# Reading the interface between an antibody Fv and Cmr5

The starting design was an antibody Fv set against Cmr5, a CRISPR type III-B/RAMP module-associated protein from Aquificales. All structures and changes in binding described here came from computation, not measurement.

Target sequence: MKTLEQERSNYAFKCISEIKELKDISFEKNASSLISKLGTLILTNGLGNTLAFLFAKGKDHHLEVIAIISNWLFRQEGQKEPGFKRDNVKNEIEKIMKKLVLDASVEQYMYYTEETLRLVNWLRRFSDAMLESGGENE

Starting design: VH: EVQLVQSGAEVKKPGSSVKVSCKASGYDITFGILHWVRQAPGQGLEWIGEILPEIGTTKYNQKFKDRATLTVDKSTSTAYMELSSLRSEDTAVYYCARSLIFLYSLPFYVWGQGTLVTVSS VL: DIQMTQSPSSVSASVGDRVTITCKASQSISDYLAWYQQKPGKSPKLLIYKTNRRRSGVPSRFSDSGSGTDFTLTISSLQPEDFATYFCQQTLSSPYTFGGGTKVEIK

Modelled complex:
Amino acid sequence: MKTLEQERSNYAFKCISEIKELKDISFEKNASSLISKLGTLILTNGLGNTLAFLFAKGKDHHLEVIAIISNWLFRQEGQKEPGFKRDNVKNEIEKIMKKLVLDASVEQYMYYTEETLRLVNWLRRFSDAMLESGGENE
Amino acid sequence: EVQLVQSGAEVKKPGSSVKVSCKASGYDITFGILHWVRQAPGQGLEWIGEILPEIGTTKYNQKFKDRATLTVDKSTSTAYMELSSLRSEDTAVYYCARSLIFLYSLPFYVWGQGTLVTVSS
Amino acid sequence: DIQMTQSPSSVSASVGDRVTITCKASQSISDYLAWYQQKPGKSPKLLIYKTNRRRSGVPSRFSDSGSGTDFTLTISSLQPEDFATYFCQQTLSSPYTFGGGTKVEIK
């Protein structure tokens, strides 16, 4: 049996491992840079505003981070449904933003924020260790 | 190292079925998307379909949807592609390939070695 | 379905030549395109995807350009090891269709 913290760390490891498997150094650097700032962005601007900012920027690493966070937050809801539909990523993200901003109660929103911050701590740790952190040579 | 290792070559008669295996190693098979692609001799590449192994959700190229079946055995980390009602034009090398879940519109960055299926009377 | 039309079907070139391969989509695919190299008897190998996202280990002589419907792969100075067949693939929507291939032969 695994604790929630173990599940969170395992999920973060798998996410960072996928980014590394692609062997796209530019994407790794962009994702690592974003992940390193993500906790501060959430603490300063709130979860909803941070995700809206990432969606507006709309580059692949912004959308990836939104997808990672949303898949974790809605993992129990998503067990009956597939994850993001590949054919229409931006529409799927709009649905997620609606769930976070319009449909969430105050209690749910606070839970989402706390869970995201805990996830982001693991994402940062694995990103620093595995993605272009400190001049990786190969 | 992420690897996809496929079953060996097969010779089949028209009207029969073939089931090609693709064993994943070096990663959790439930994480990511597996695709099947075929290549007839001297020809281009043709996407057959995909499976999301965590929940078994599939999408098929319409050309194959009545004859192709994609499955995964999570306990053995092995994906399968079954093609029924074989015809001579199904003679091809069949590949499995991996793409990522979270980078939508991703390329196929890891491929199996291919499995030659020959359909002849 | 999105059709991918690739040209030329083959090209003969000398070592050091610039080789350009084109790929045309039947409708806009934005930049959702991948290029693969396939040597005889081998599986395809990803080179570049989503315009200029070259996989590490792929030589810098490989580059691509384009958006929308018209795309090119360029080998700036052909080397003997580049003798292979090249395929484009749209990655926007299923079925994820491939171009017909371009066989690059060295004179």

Residues are numbered sequentially along each chain, not by an antibody scheme. The CDR-H3 loop lay against the target's helices and reached its loop around Phe84. Heavy-chain Arg98 paired with target Glu18 and Glu21, CDR-H2 rested on target Pro82, and CDR-L2 offered positive charges to target Asp24 and Asp60.

## 1. Heavy-chain p.Ile55Tyr/p.Tyr104Ile

Ile55 in CDR-H2 had touched target Pro82. Tyr104 in CDR-H3 had lain against target Phe84, Lys85, Arg86 and Val89, hydrogen-bonding to the Phe84 backbone. In the prediction, this mutant looked like a better binder than the starting design, and it became the running best.

Tyr55 spread along target Gln79 to Pro82. Ile104 met target Leu63, Glu64, Ala67, Phe84 and Val89, while its backbone bonded to Glu64 and Arg86. This largely hydrophobic patch plausibly suited isoleucine, though either swap could have supplied the gain.

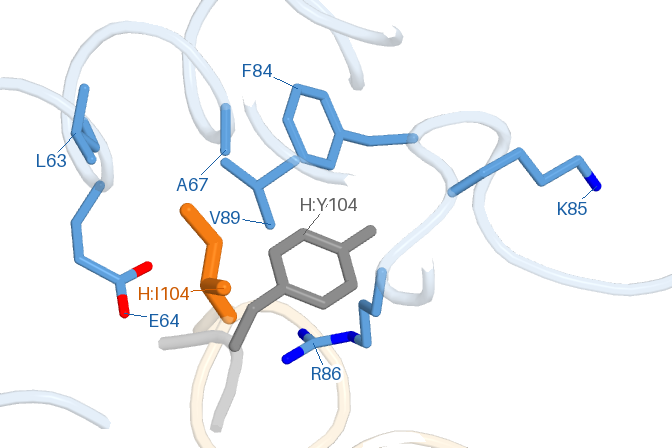
Heavy-chain p.Tyr104Ile, with the old side chain gray, the new one orange and target residues including Leu63, Phe84 and Val89 blue. Dashes in these pictures mark polar contacts in a single prediction; some don't hold up in repeat predictions, and the text doesn't count them.

## 2. Heavy-chain p.Leu103Ile

Leu103 in CDR-H3 had contacted target Glu18, Ile19, Leu22 and Glu64, with backbone hydrogen bonds to Glu18 and Arg86. With this swap, the complex was predicted to form more readily, and Ile103 was carried forward.

It kept only the packing against target Glu18, Ile19 and Leu22, so its contacts did not explain the improvement.

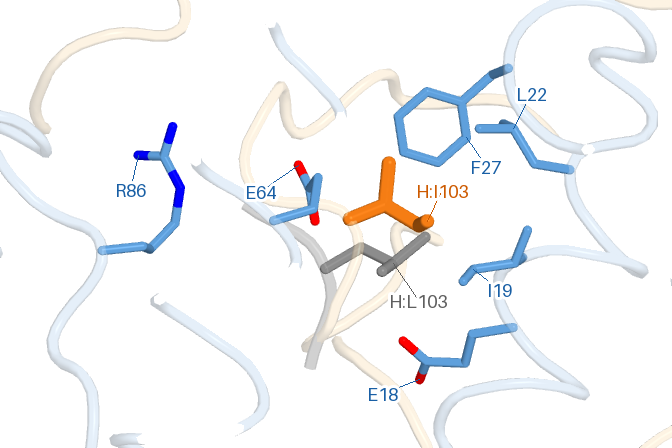
Heavy-chain p.Leu103Ile beside target Glu18, Ile19, Leu22 and Glu64.

## 3. Heavy-chain p.Tyr55Asp/p.Leu100Asp

Tyr55 had covered target Lys80 to Pro82, and Leu100 in CDR-H3 had rested on target Glu18 and Leu22. The mutant was expected to fall far short of the running best in binding and was dropped.

Asp55 only grazed target Lys80, and Asp100 put a negative charge beside target Glu18. Lost packing and repulsion were both plausible causes.

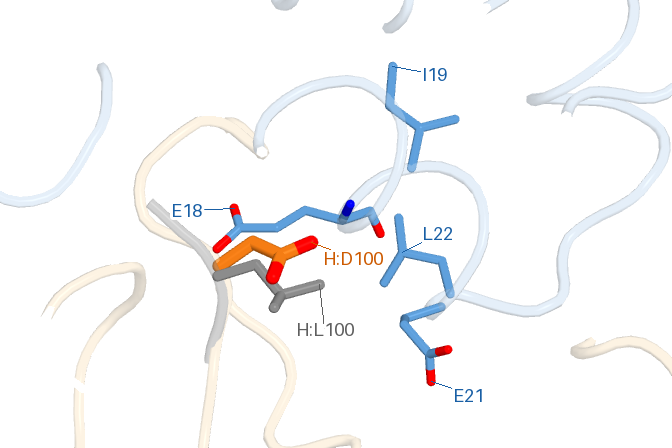
Heavy-chain p.Leu100Asp beside target Glu18, Glu21 and Leu22.

## 4. Heavy-chain p.Ile103Leu/light-chain p.Arg54Pro

Ile103 had touched target Glu18, Ile19 and Leu22, while Arg54 in CDR-L2 had brushed target Lys23 and Asp24. As modelled, the mutant looked like a worse binder than the running best and was set aside.

Leu103 traded target Glu18 for Glu64, and Pro54 remained peripheral. Undoing the earlier isoleucine swap probably contributed, leaving proline's effect unclear.

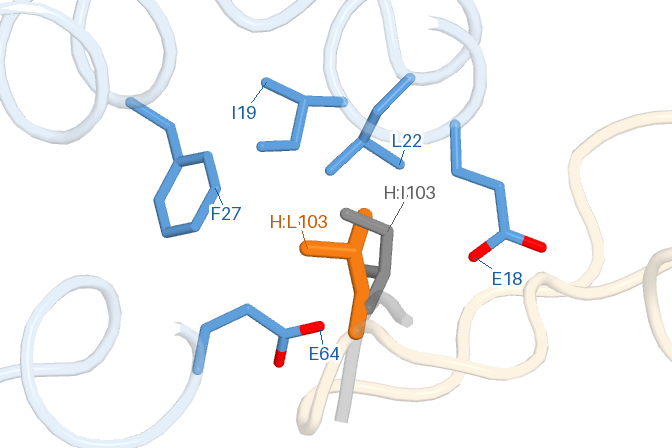
Heavy-chain p.Ile103Leu among target Glu18, Ile19, Leu22 and Glu64.

## 5. Heavy-chain p.Leu100Ile/p.Ser105Gly

In CDR-H3, Leu100 had contacted target Glu18 and Leu22, and Ser105 had skimmed target Arg86. The complex was predicted to form about as readily as before, so the running best stood.

The pose shifted, but Ile100 kept the same partners, while Gly105 had no stable one. Neither original side chain seemed essential.

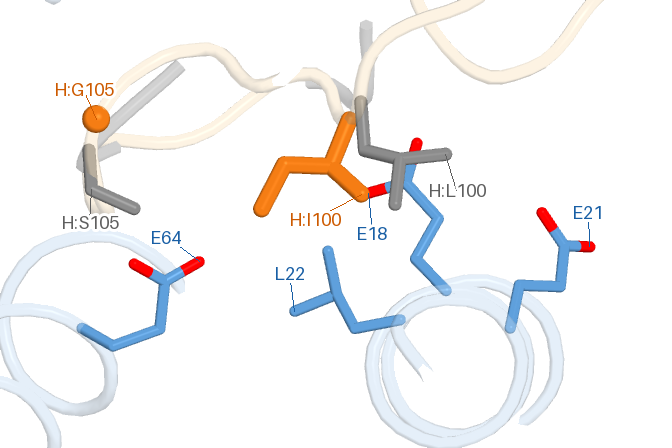
Heavy-chain p.Leu100Ile/p.Ser105Gly with target Glu18, Glu21, Leu22 and Glu64.

## 6. Heavy-chain p.Arg98Lys

Arg98, at the base of CDR-H3, had formed a salt bridge with target Glu21. The mutant was expected to roughly equal the running best in binding and was not adopted.

Lys98 bridged to target Glu18 and Glu21, suggesting that either positive side chain could serve this acidic patch.

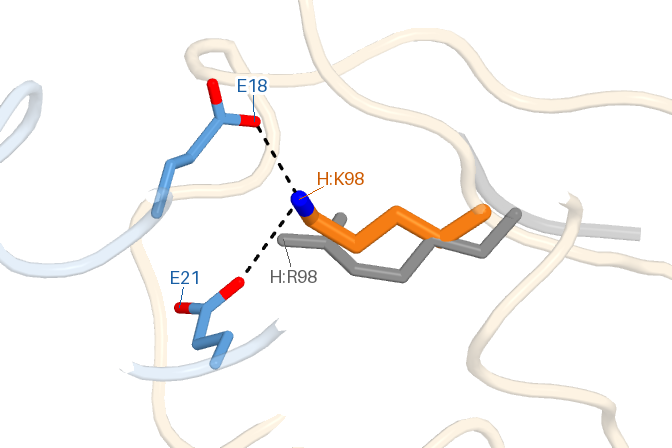
Heavy-chain p.Arg98Lys beside target Glu18 and Glu21.

## 7. Heavy-chain p.Arg98His

The same arginine, partner to target Glu21, became histidine. In the prediction, this mutant looked like a far worse binder than the running best, and Arg98 stayed.

His98 scarcely reached target Glu18 and made no salt bridge, and heavy-chain Tyr109 lost its hydrogen bond to target Glu21. Shorter and mostly neutral, histidine probably lacked the necessary reach and charge.

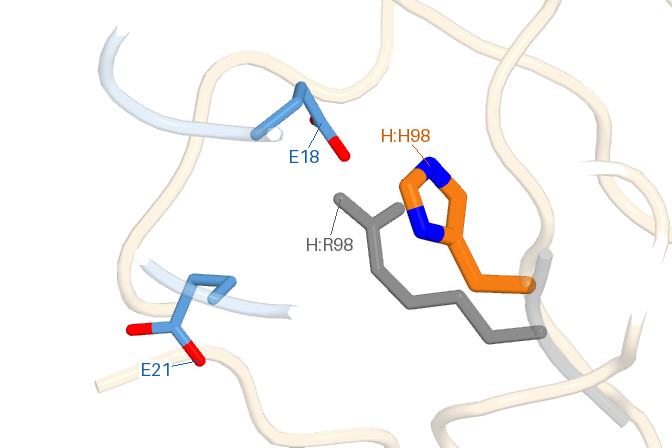
Heavy-chain p.Arg98His beside target Glu18 and Glu21.

## 8. Heavy-chain p.Arg98Gln/p.Leu100Ile

Arg98 had paired with target Glu21, and Leu100 had lain on target Glu18 and Leu22. With both swaps, the complex was predicted to form far less readily, and neither was kept.

The pose moved and Gln98 found no lasting partner, although Ile100 preserved its packing. Since mutant 5 had tolerated Ile100, the missing positive charge was the likelier cause.

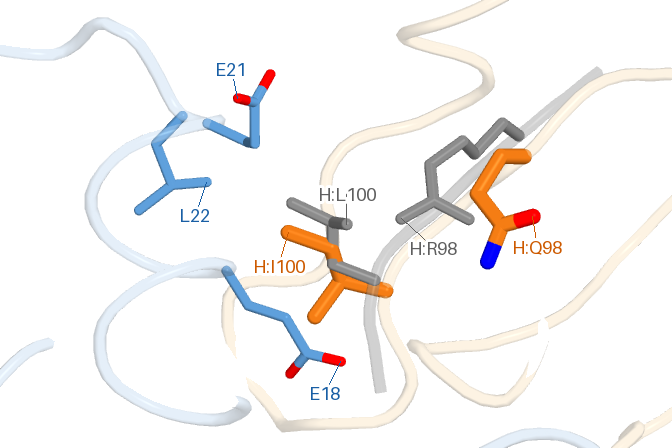
Heavy-chain p.Arg98Gln/p.Leu100Ile with target Glu18, Glu21 and Leu22.

## 9. Heavy-chain p.Ile103Asn

Ile103 had sat against target Glu18, Ile19 and Leu22. Given asparagine there, the mutant was expected to bind about as well as the running best, which remained in place.

Asn103 made only glancing contacts. Because this polar residue matched isoleucine where leucine had trailed it, hydrophobic packing alone could not account for the position's preferences.

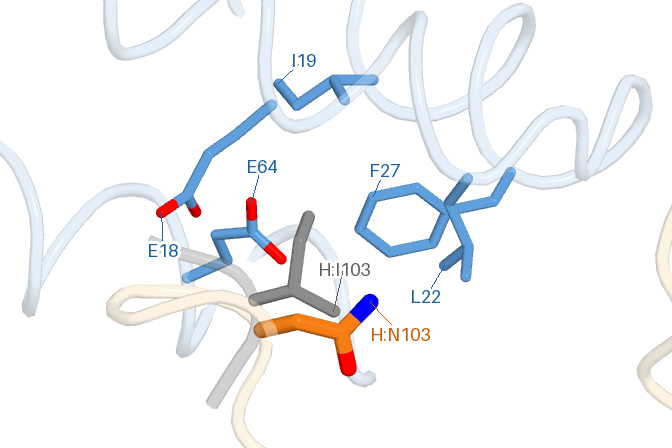
Heavy-chain p.Ile103Asn among target Glu18, Ile19, Leu22 and Glu64.

## 10. Heavy-chain p.Phe102Glu/p.Pro107Ala

In CDR-H3, Phe102 had nestled against target Tyr11, Lys14, Cys15, Glu18 and Asn71, its backbone bonded to Glu18. Pro107 had grazed target Leu22. The modelled mutant looked like a worse binder than the running best and was dropped.

Glu102 merely brushed target Glu64, and Ala107 held no persistent contact. Losing the aromatic packing probably mattered more, though neither swap was tested alone.

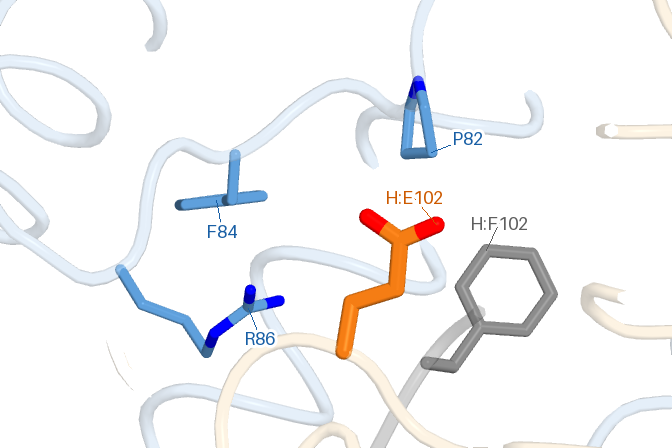
Heavy-chain p.Phe102Glu, with the old binder overlaid on the new pose, and target Pro82, Phe84 and Arg86.

## 11. Heavy-chain p.Leu100Pro

Leu100 had touched target Glu18 and Leu22. With proline there, the complex was predicted to form about as readily, and leucine was retained.

Pro100 kept target Glu18 but released Leu22, implying that this position did not need leucine's full reach.

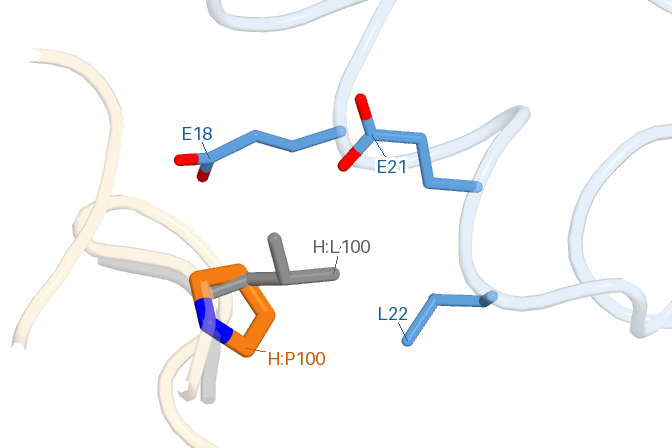
Heavy-chain p.Leu100Pro beside target Glu18, Glu21 and Leu22.

## 12. Heavy-chain p.Tyr55Gln/light-chain p.Arg55Ile

Heavy-chain Tyr55 had covered target Lys80 to Pro82. Light-chain Arg55 in CDR-L2 had hydrogen-bonded to the target's Leu22 backbone, near the like-charged Lys23. The mutant was expected to fall short of the running best in binding and was discarded.

The glutamine touched only target Lys80, and the isoleucine met target Leu22 without the hydrogen bond. Either loss may have outweighed any relief from repulsion.

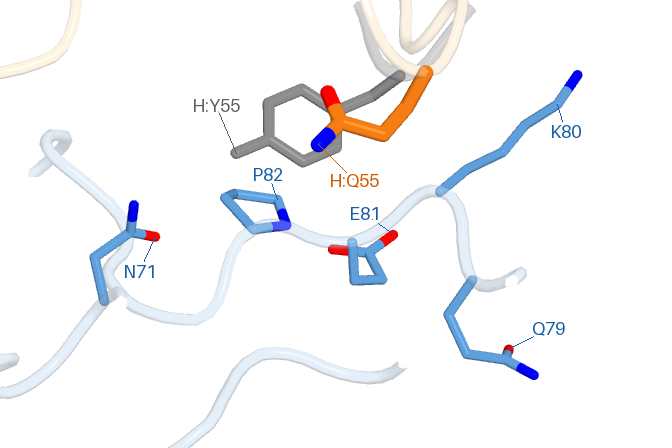
Heavy-chain p.Tyr55Gln beside target Lys80, Glu81 and Pro82.

## 13. Light-chain p.Tyr49Thr

Framework residue Tyr49 had leaned on target Leu22 and hydrogen-bonded to Asp24. As computed, the mutant looked like a worse binder than the running best, so tyrosine stayed.

Thr49 made no sustained contact, probably because it was too short to replace either the ring or its distal hydroxyl.

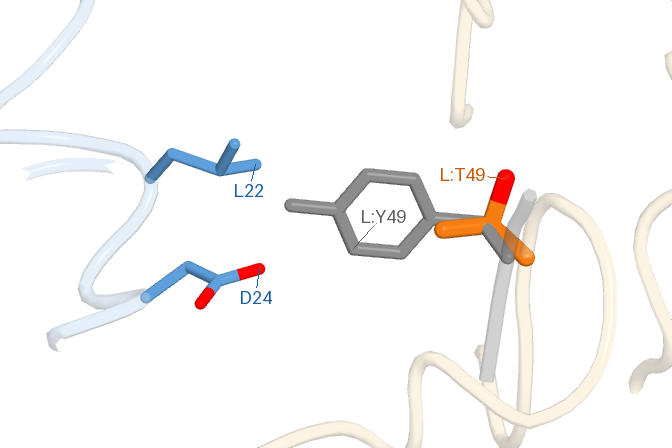
Light-chain p.Tyr49Thr beside target Leu22 and Asp24.

## 14. Heavy-chain p.Leu52Ile/p.Ile104Arg

Leu52 in CDR-H2 had rested on target Pro82, and Ile104 on target Leu63, Glu64, Phe84 and Val89. The complex was predicted to form less readily, and the running best stood.

Ile52 left target Pro82. Arg104 kept the backbone hydrogen bonds and gained a salt bridge to target Glu64, but lost Leu63 and Val89. The new charge pair apparently could not repay the packing lost across both sites.

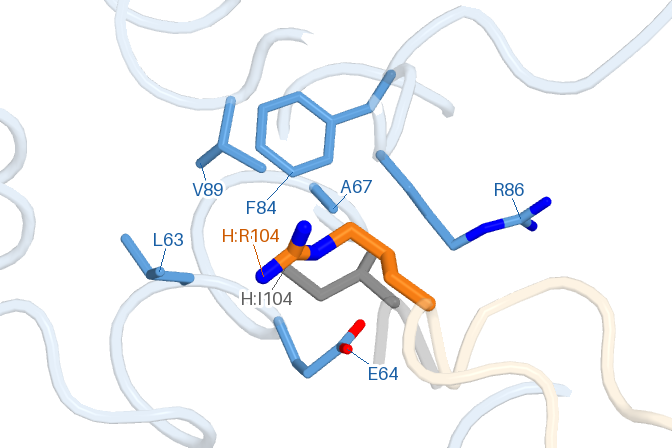
Heavy-chain p.Ile104Arg among target Leu63, Glu64, Phe84 and Val89.

## 15. Light-chain p.Tyr49Ile/p.Arg54Glu

Tyr49 had engaged target Leu22 and Asp24, while Arg54 had skimmed target Lys23 and Asp24. The mutant was expected to bind less well than the running best and was not kept.

Ile49 preserved packing on target Leu22 but not the hydrogen bond, and Glu54 lightly touched target Asp24 and Ile25. The missing hydroxyl, or added negative charge near an aspartate, could explain the decline.

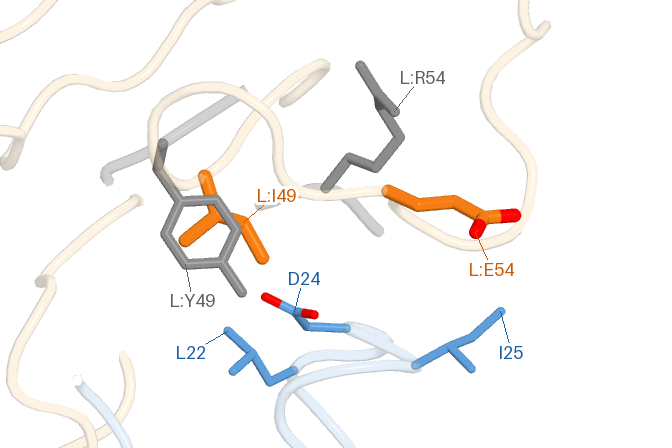
Light-chain p.Tyr49Ile/p.Arg54Glu with target Leu22, Asp24 and Ile25.

## 16. Heavy-chain p.Phe31Tyr/p.Thr57Gly

Phe31 in CDR-H1 had contacted target Lys14, and Thr57 in CDR-H2 had contacted target Lys80. In the prediction, this mutant looked like a better binder than the running best and replaced it.

Tyr31 stayed on target Lys14, while Gly57 made a backbone-to-backbone hydrogen bond with target Lys80. Glycine may have allowed a closer approach, but its contribution was not isolated.

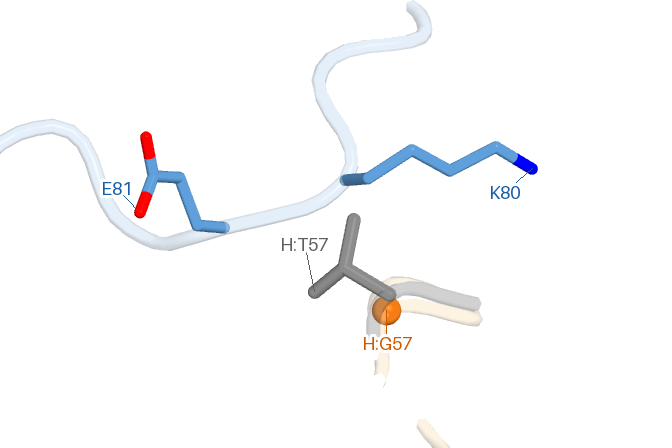
Heavy-chain p.Thr57Gly beside target Lys80 and Glu81.

## What the predictions favored

Mutant 16 was the overall best, predicted to bind far better than the start, with a confidently modelled interface. It carried heavy-chain p.Phe31Tyr/p.Ile55Tyr/p.Thr57Gly/p.Leu103Ile/p.Tyr104Ile and an unchanged light chain.

Final design: VH: EVQLVQSGAEVKKPGSSVKVSCKASGYDITYGILHWVRQAPGQGLEWIGEILPEYGGTKYNQKFKDRATLTVDKSTSTAYMELSSLRSEDTAVYYCARSLIFIISLPFYVWGQGTLVTVSS VL: DIQMTQSPSSVSASVGDRVTITCKASQSISDYLAWYQQKPGKSPKLLIYKTNRRRSGVPSRFSDSGSGTDFTLTISSLQPEDFATYFCQQTLSSPYTFGGGTKVEIK

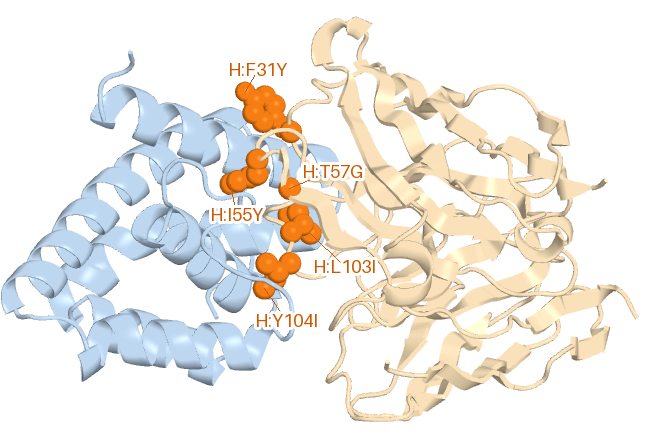
The whole final complex, with the target pale blue, the binder pale orange and side chains differing from the start as orange spheres.

Single swaps gave the clearest preferences: arginine or lysine at heavy-chain 98, facing target Glu21, and tyrosine at light-chain 49, spanning target Leu22 and Asp24. Heavy-chain 103 favored isoleucine over leucine but also accepted asparagine.

Paired swaps suggested an aromatic ring at heavy-chain 102 against the target's Tyr11 to Glu18 helix, and a branched hydrophobic residue at heavy-chain 104 near target Leu63 and Val89. They also pointed to heavy-chain Leu52, Tyr55 and Gly57 along the target's Lys80 to Pro82 loop, with Gly57 tested only alongside heavy-chain Tyr31. Heavy-chain 100 tolerated leucine, isoleucine or proline.

The predictions argued against removing the positive charge at heavy-chain 98 or shortening light-chain Tyr49. More tentatively, they disfavored placing acids beside target Glu18 or Asp24, and trading the packing at heavy-chain 55, 102 or 104 for polar or charged side chains.